# A nanobody against a DUF4268 domain-containing protein

The starting design is a nanobody that sits across helices and strands of a DUF4268 domain-containing protein from Bacillota, using its CDR loops and part of its framework. Every structure and every effect on binding described here is computed, not measured.

Target sequence: MFFRKKADEEMLKFFWAWFEQNEEWIIATSKTDRMAVVNAVDEKLSPAFACYHVEIEFQLGYNDGHGEFFFFDLNKRALRKDAEKLASLMPAKLQQNWTFIIEH

Starting nanobody: QVQLAESGGGLVQAGGSLRLSCAASGRTSSIYSMGWFRQAPGKERDFVAGIRLYNGSTYYADSVKGRFTITRDNYKNTLYLQMDSLKPEDTAVYYCKGSVDSGGALFRVRVWGQGTLVTVSS

Numbering runs sequentially along each chain, with no antibody scheme. In CDR3, Phe107 lies between a target helix and strand, pairing its backbone with the target's Leu60. Nearby, the binder's Asp101 forms a salt bridge with the target's Arg34, while its Lys97, Arg108 and Arg110 face the acidic pair Glu55 and Glu57. CDR1 rests on the target's Met35 and Val38, CDR2 reaches Asp42 and the loop around Val54, and framework carboxylates meet the target's Lys5 and Lys76. Each step mutates the best nanobody so far, called the template.

## CDR3 and CDR2 along the helices and strands

In step 1, Asp101Tyr + Gly104Asp is predicted to bind far worse. In the template, both positions hold the target's Arg34, Asp101 by a salt bridge and Gly104 through its backbone. The mutant cannot be placed reliably on the target. Losing either the charge at 101 or glycine's flexibility could be responsible.

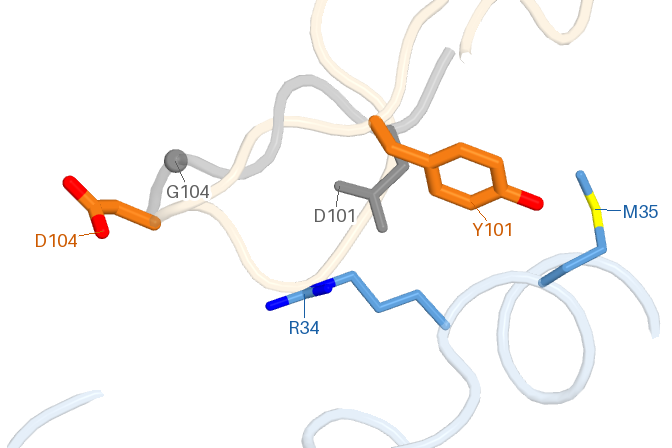
Asp101Tyr + Gly104Asp beside Arg34 and Met35, with old side chains in gray, new ones in orange and target residues in blue. These views use one predicted model apiece and draw its polar contacts as dashes; the description keeps to bonds found in a majority of the models.

Step 2, Tyr54Met, gives a poorer predicted binder. Tyrosine lies against the target's Asn39 and Asp42 and hydrogen-bonds to the latter. Methionine keeps only Asn39 and has no hydroxyl to offer the carboxylate, which probably contributes to the drop.

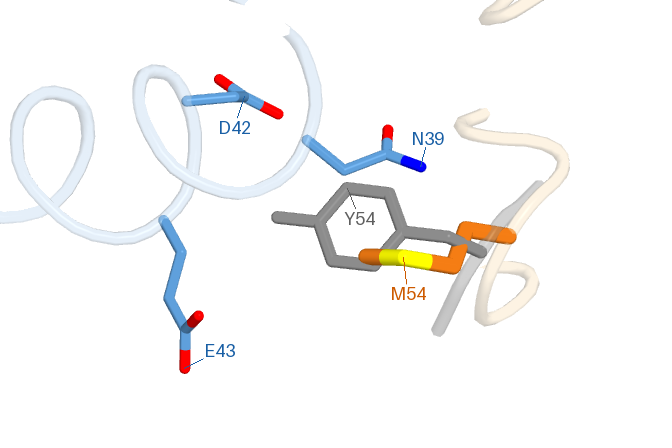
Tyr54Met with the target's Asn39, Asp42 and Glu43.

With Ala105Thr in step 3, predicted binding is about the same, and the template stays. Alanine only grazes the target's Arg34 and the stretch from Leu60 to Asn63. Threonine skims that same stretch, apparently adding nothing useful.

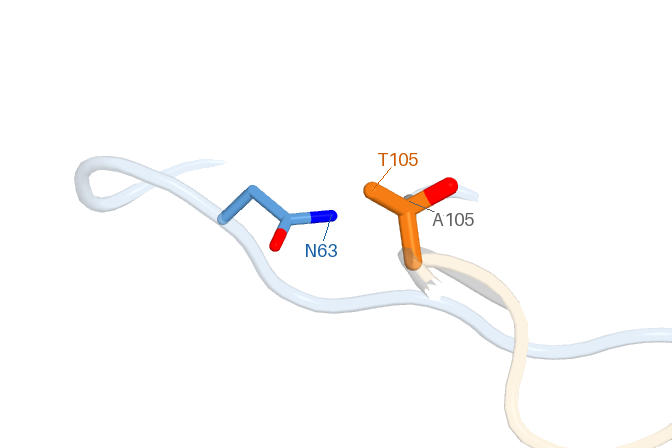
Ala105Thr next to the target's Asn63.

Step 4 brings Leu106Arg + Arg110Asp, and predicted affinity is far lower. Leu106 normally rests on the target's Gln59 and Phe70, its backbone bonded to Arg34, while Arg110 pairs with Glu57 and touches Phe72. No dependable pose emerges for the mutant. A charge in place of the packed leucine and an acid facing Glu57 are both plausible causes.

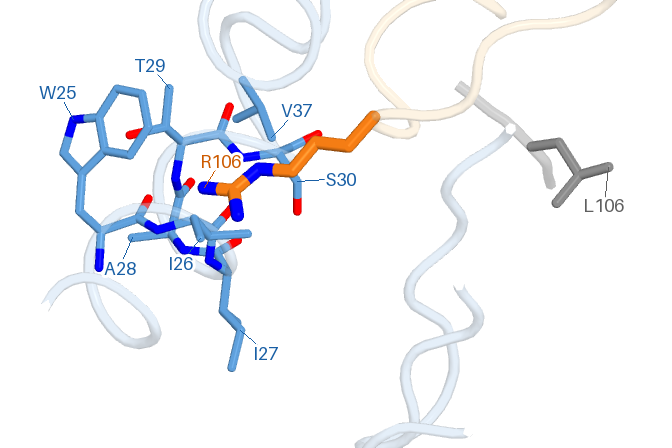
Leu106Arg, overlaid on the template's pose, with the target's Trp25 through Ser30 and Val37.

Arg52Lys, step 5, is predicted to bind better and becomes the template. Lysine preserves arginine's salt bridge to the target's Asp42 and hydrogen bond to Ser46, and also settles against Glu55. The slimmer cation seems to fit better between these acids.

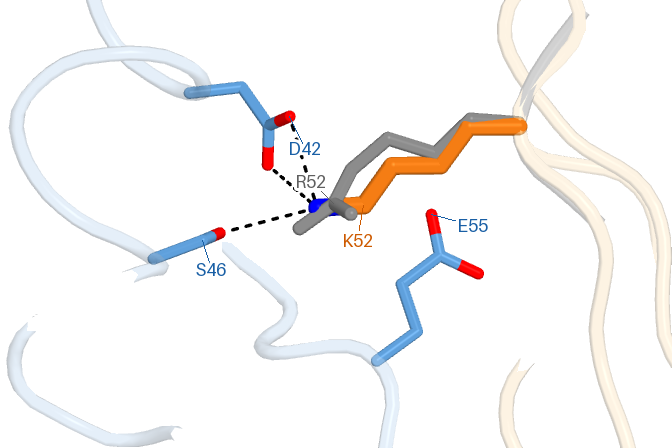
Arg52Lys among the target's Asp42, Ser46 and Glu55.

In step 6, Asp101Asn makes predicted binding far weaker. Asparagine is nearly aspartate's shape but cannot form its salt bridge with the target's Arg34, and the complex no longer has a trustworthy pose. This mutation comes alone, so it suggests that the charge matters, and that losing it could have sufficed in step 1.

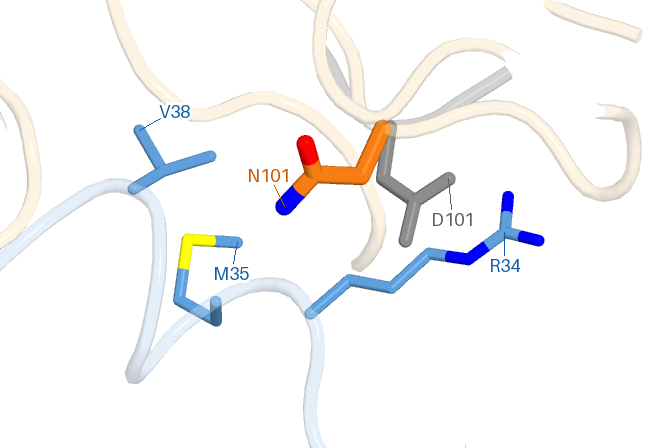
Asp101Asn with the target's Arg34, Met35 and Val38.

## The acidic surface around Glu55 and Glu57

Step 7, Lys52Arg + Arg110Met, leaves predicted affinity essentially level and is not kept. Restoring arginine at 52 gives up packing against the target's Asp42 and Glu55, though the polar bonds survive. Met110 trades the salt bridge to Glu57 for packing and still touches Phe72. Elsewhere, the binder's Ser99 and Arg108 take up Glu57, Arg108 bonds to the Phe58 backbone, and Leu106 leaves Phe70. Since arginine is the poorer residue at 52, methionine may be making up the difference.

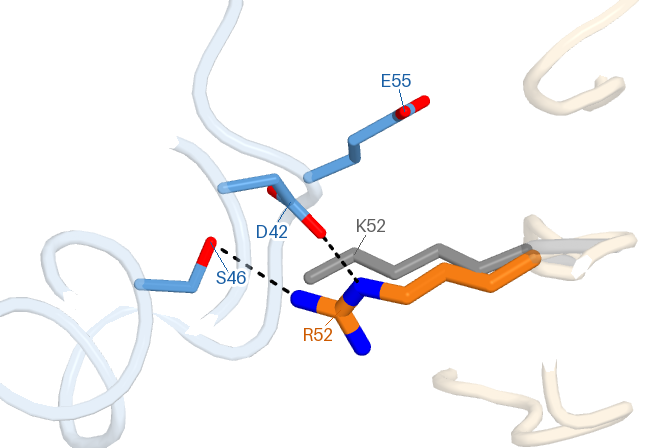
Lys52Arg with the target's Asp42, Ser46 and Glu55.

Arg110Phe in step 8 yields a better predicted binder and joins Lys52 in the template. The salt bridge to the target's Glu57 goes, and the ring spreads over Glu57, Gln59 and Phe72. The binder's Tyr54 also gains a hydrogen bond to the Glu43 backbone, while Lys97 loses its bridge to Glu55. Despite the nearby acid, this strand surface appears to reward coverage more than charge pairing.

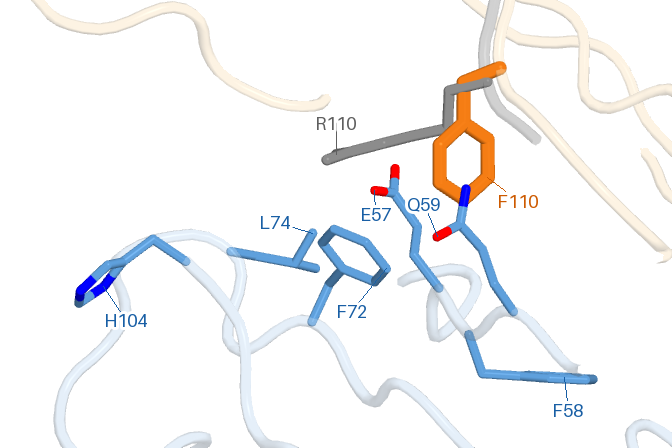
Arg110Phe with target residues including Glu57, Gln59 and Phe72.

## The Val54 loop and the strand beside CDR3

Predicted binding is weaker with Tyr59Arg + Gly103Ala, step 9. The binder's Tyr59 covers the target's His53 and Val54, whereas arginine retains only Val54, and Tyr54's bond to the Glu43 backbone disappears. Position 103 just brushes the target's Arg34 either way. Reduced loop packing is a likely cause, but a stiffer CDR3 cannot be excluded.

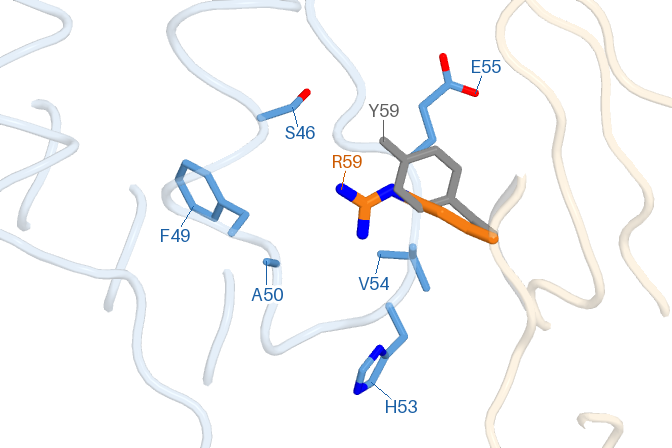
Tyr59Arg with target residues including His53, Val54 and Glu55.

Step 10, Ala105Glu, lowers predicted affinity. Like alanine, glutamate makes only glancing contact with the target's Arg34, Leu60, Gly61 and Asn63, and it loses a faint touch on Tyr62. The contacts do not explain the drop.

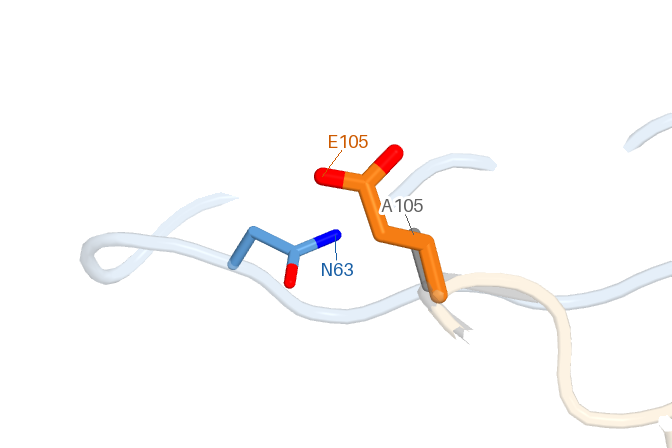
Ala105Glu beside the target's Asn63.

In step 11, Tyr59Leu + Arg108Ser is predicted to bind better, and both mutations are carried forward. Leu59 keeps tyrosine's contacts with the target's His53 and Val54 and adds Glu55. The framework gains packing too, Phe47 against Glu55 and Asp62 against His53. Ser108 retains the backbone hydrogen bond to the target's Gln59 but sheds arginine's contact with Val38, salt bridge to Glu55 and bond to Phe58. Smaller side chains may let the target loop nestle closer, though neither mutation can be credited alone.

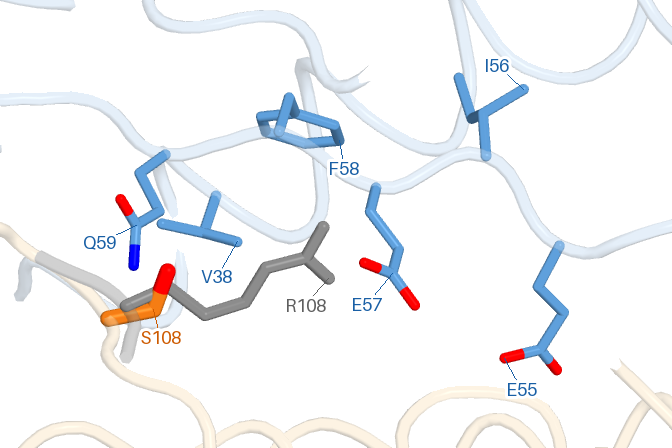
Arg108Ser with the target's Val38 and Glu55 through Gln59.

## The helical face around Met35, Val38 and Asp42

Tyr54Ile, step 12, is a poorer predicted binder. Tyrosine now spans the target's Asn39, Asp42 and Glu43 and still hydrogen-bonds to Asp42. Isoleucine reaches only Asn39, and the binder's Lys52 loses its packing against Asp42. As with methionine, an aliphatic side chain seems unable to replace the ring and its hydroxyl.

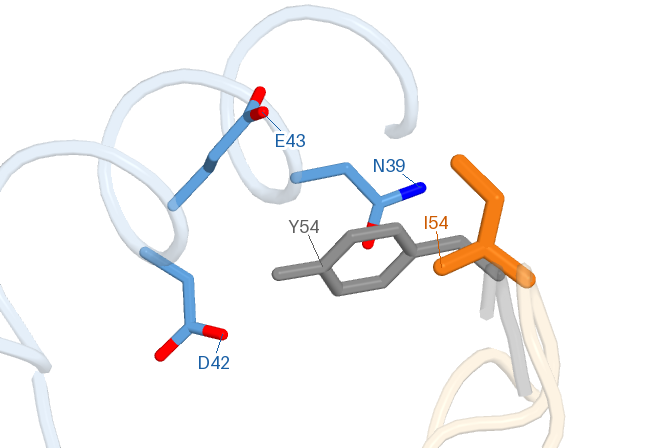
Tyr54Ile with the target's Asn39, Asp42 and Glu43.

Step 13, Ser30Ile in the binder's CDR1, makes no appreciable difference to predicted binding and is not adopted. Either residue scarcely reaches the target's Met35. The framework's Glu44 loses its hold on the target's Asn75, with no evident net cost.

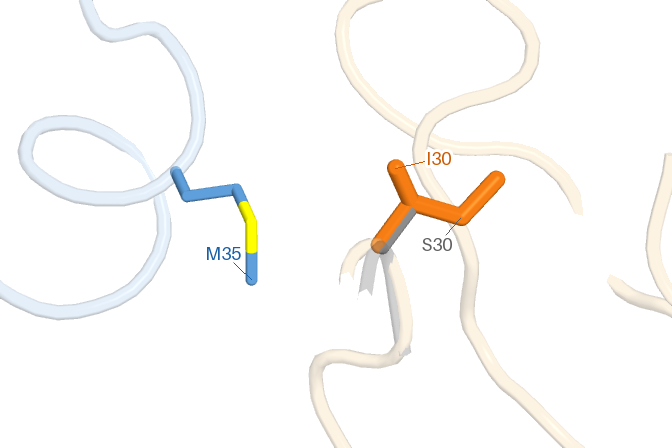
Ser30Ile near the target's Met35.

With Tyr32Phe in step 14, predicted affinity is lower. Both rings lie on the target's Met35 and Val38, so the differences are elsewhere: the binder loses Asp101's salt bridge to Arg34, Leu106's packing against Gln59 and Glu44's hydrogen bond to Asn75. The hydroxyl may help position CDR3, which would fit the sensitivity of Asp101.

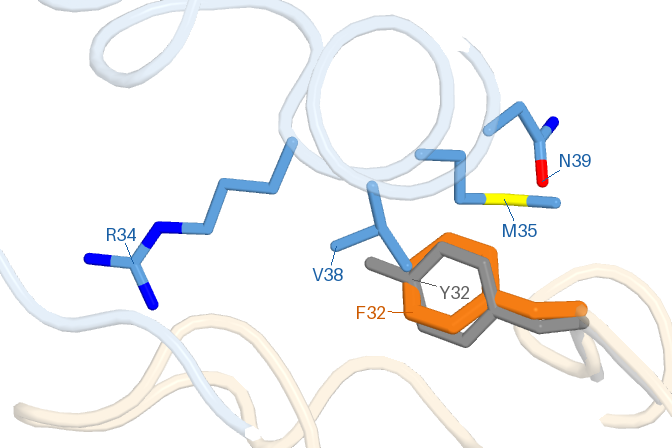
Tyr32Phe with the target's Arg34, Met35, Val38 and Asn39.

Step 15, Ser33Asn + Phe107Tyr, is predicted to bind far worse. In this template Ser33 only grazes the target's Glu55, as does asparagine. Tyr107 keeps most of phenylalanine's contacts, including the backbone pairing with Leu60, and adds a hydrogen bond to the target's Ser30, but loses Tyr62. Asp101 gains contact with the target's Met35, while Lys52 stops packing against Asp42 and Glu55, and Glu44 loses its bond to Asn75. A hydroxyl in a snug pocket may shift the whole nanobody, but Asn33 could contribute, and the contacts hardly account for so large a fall.

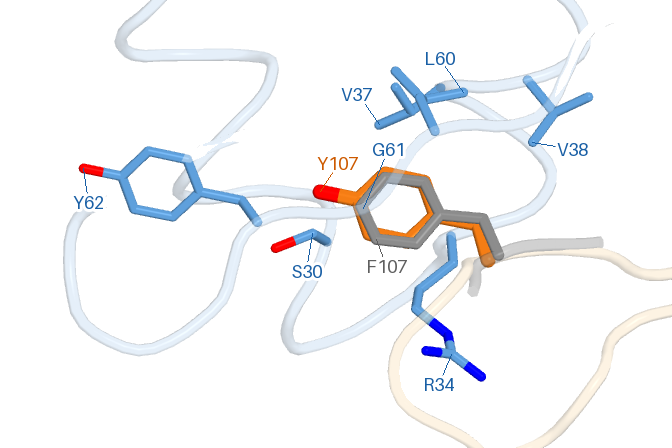
Phe107Tyr among the target's Ser30, Arg34, Val37, Val38 and Leu60 through Tyr62.

For Tyr32His in step 16, predicted binding is about unchanged, so tyrosine stays. Histidine keeps contact with the target's Val38 but gives up Met35. Since phenylalanine keeps both and fares worse, a polar group on the ring may matter more than touching Met35.

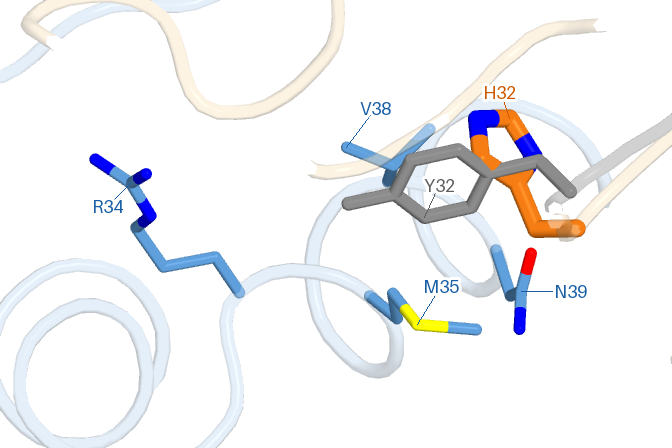
Tyr32His with the target's Arg34, Met35, Val38 and Asn39.

## The interface as a whole

The best design is the template from step 11, carrying Arg52Lys + Tyr59Leu + Arg108Ser + Arg110Phe. It is predicted to bind far better than the starting nanobody, and its interface is modelled with confidence.

Final nanobody: QVQLAESGGGLVQAGGSLRLSCAASGRTSSIYSMGWFRQAPGKERDFVAGIKLYNGSTLYADSVKGRFTITRDNYKNTLYLQMDSLKPEDTAVYYCKGSVDSGGALFSVFVWGQGTLVTVSS

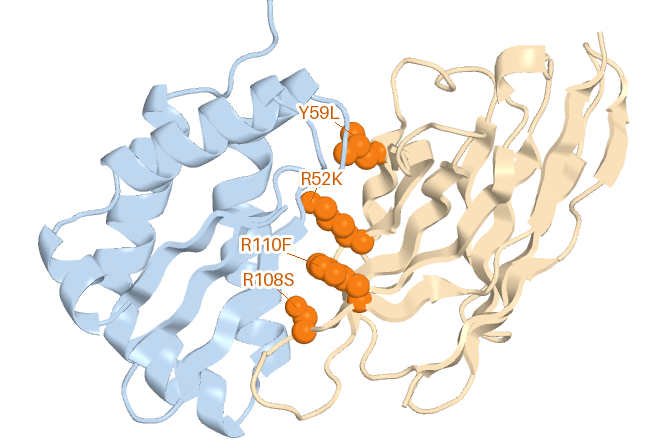
The whole final complex, with the target in pale blue, the binder in pale orange and side chains that differ from the start as orange spheres.

The predictions favor a CDR3 with a negative charge at 101 for the target's Arg34 and an uncharged packing residue at 110, best of all phenylalanine among those tried, over Glu57, Gln59 and Phe72. They also favor keeping Gly104, Leu106 and the tucked-in Phe107, although each is only mutated alongside another position.

Against the helical face, they favor a binder with lysine at 52 and tyrosine at 54, both engaging the target's Asp42, and a ring with a polar group at 32. Leucine at 59, on the target's Val54 loop, is favored together with serine at 108.

The binder mutations to avoid, as predicted, are neutralizing Asp101, putting an aliphatic residue at 54, phenylalanine at 32 or glutamate at 105. New charges at 59, 104 or 106, an acid at 110 and a hydroxyl at 107 are suspect too, on the less certain evidence of paired mutations.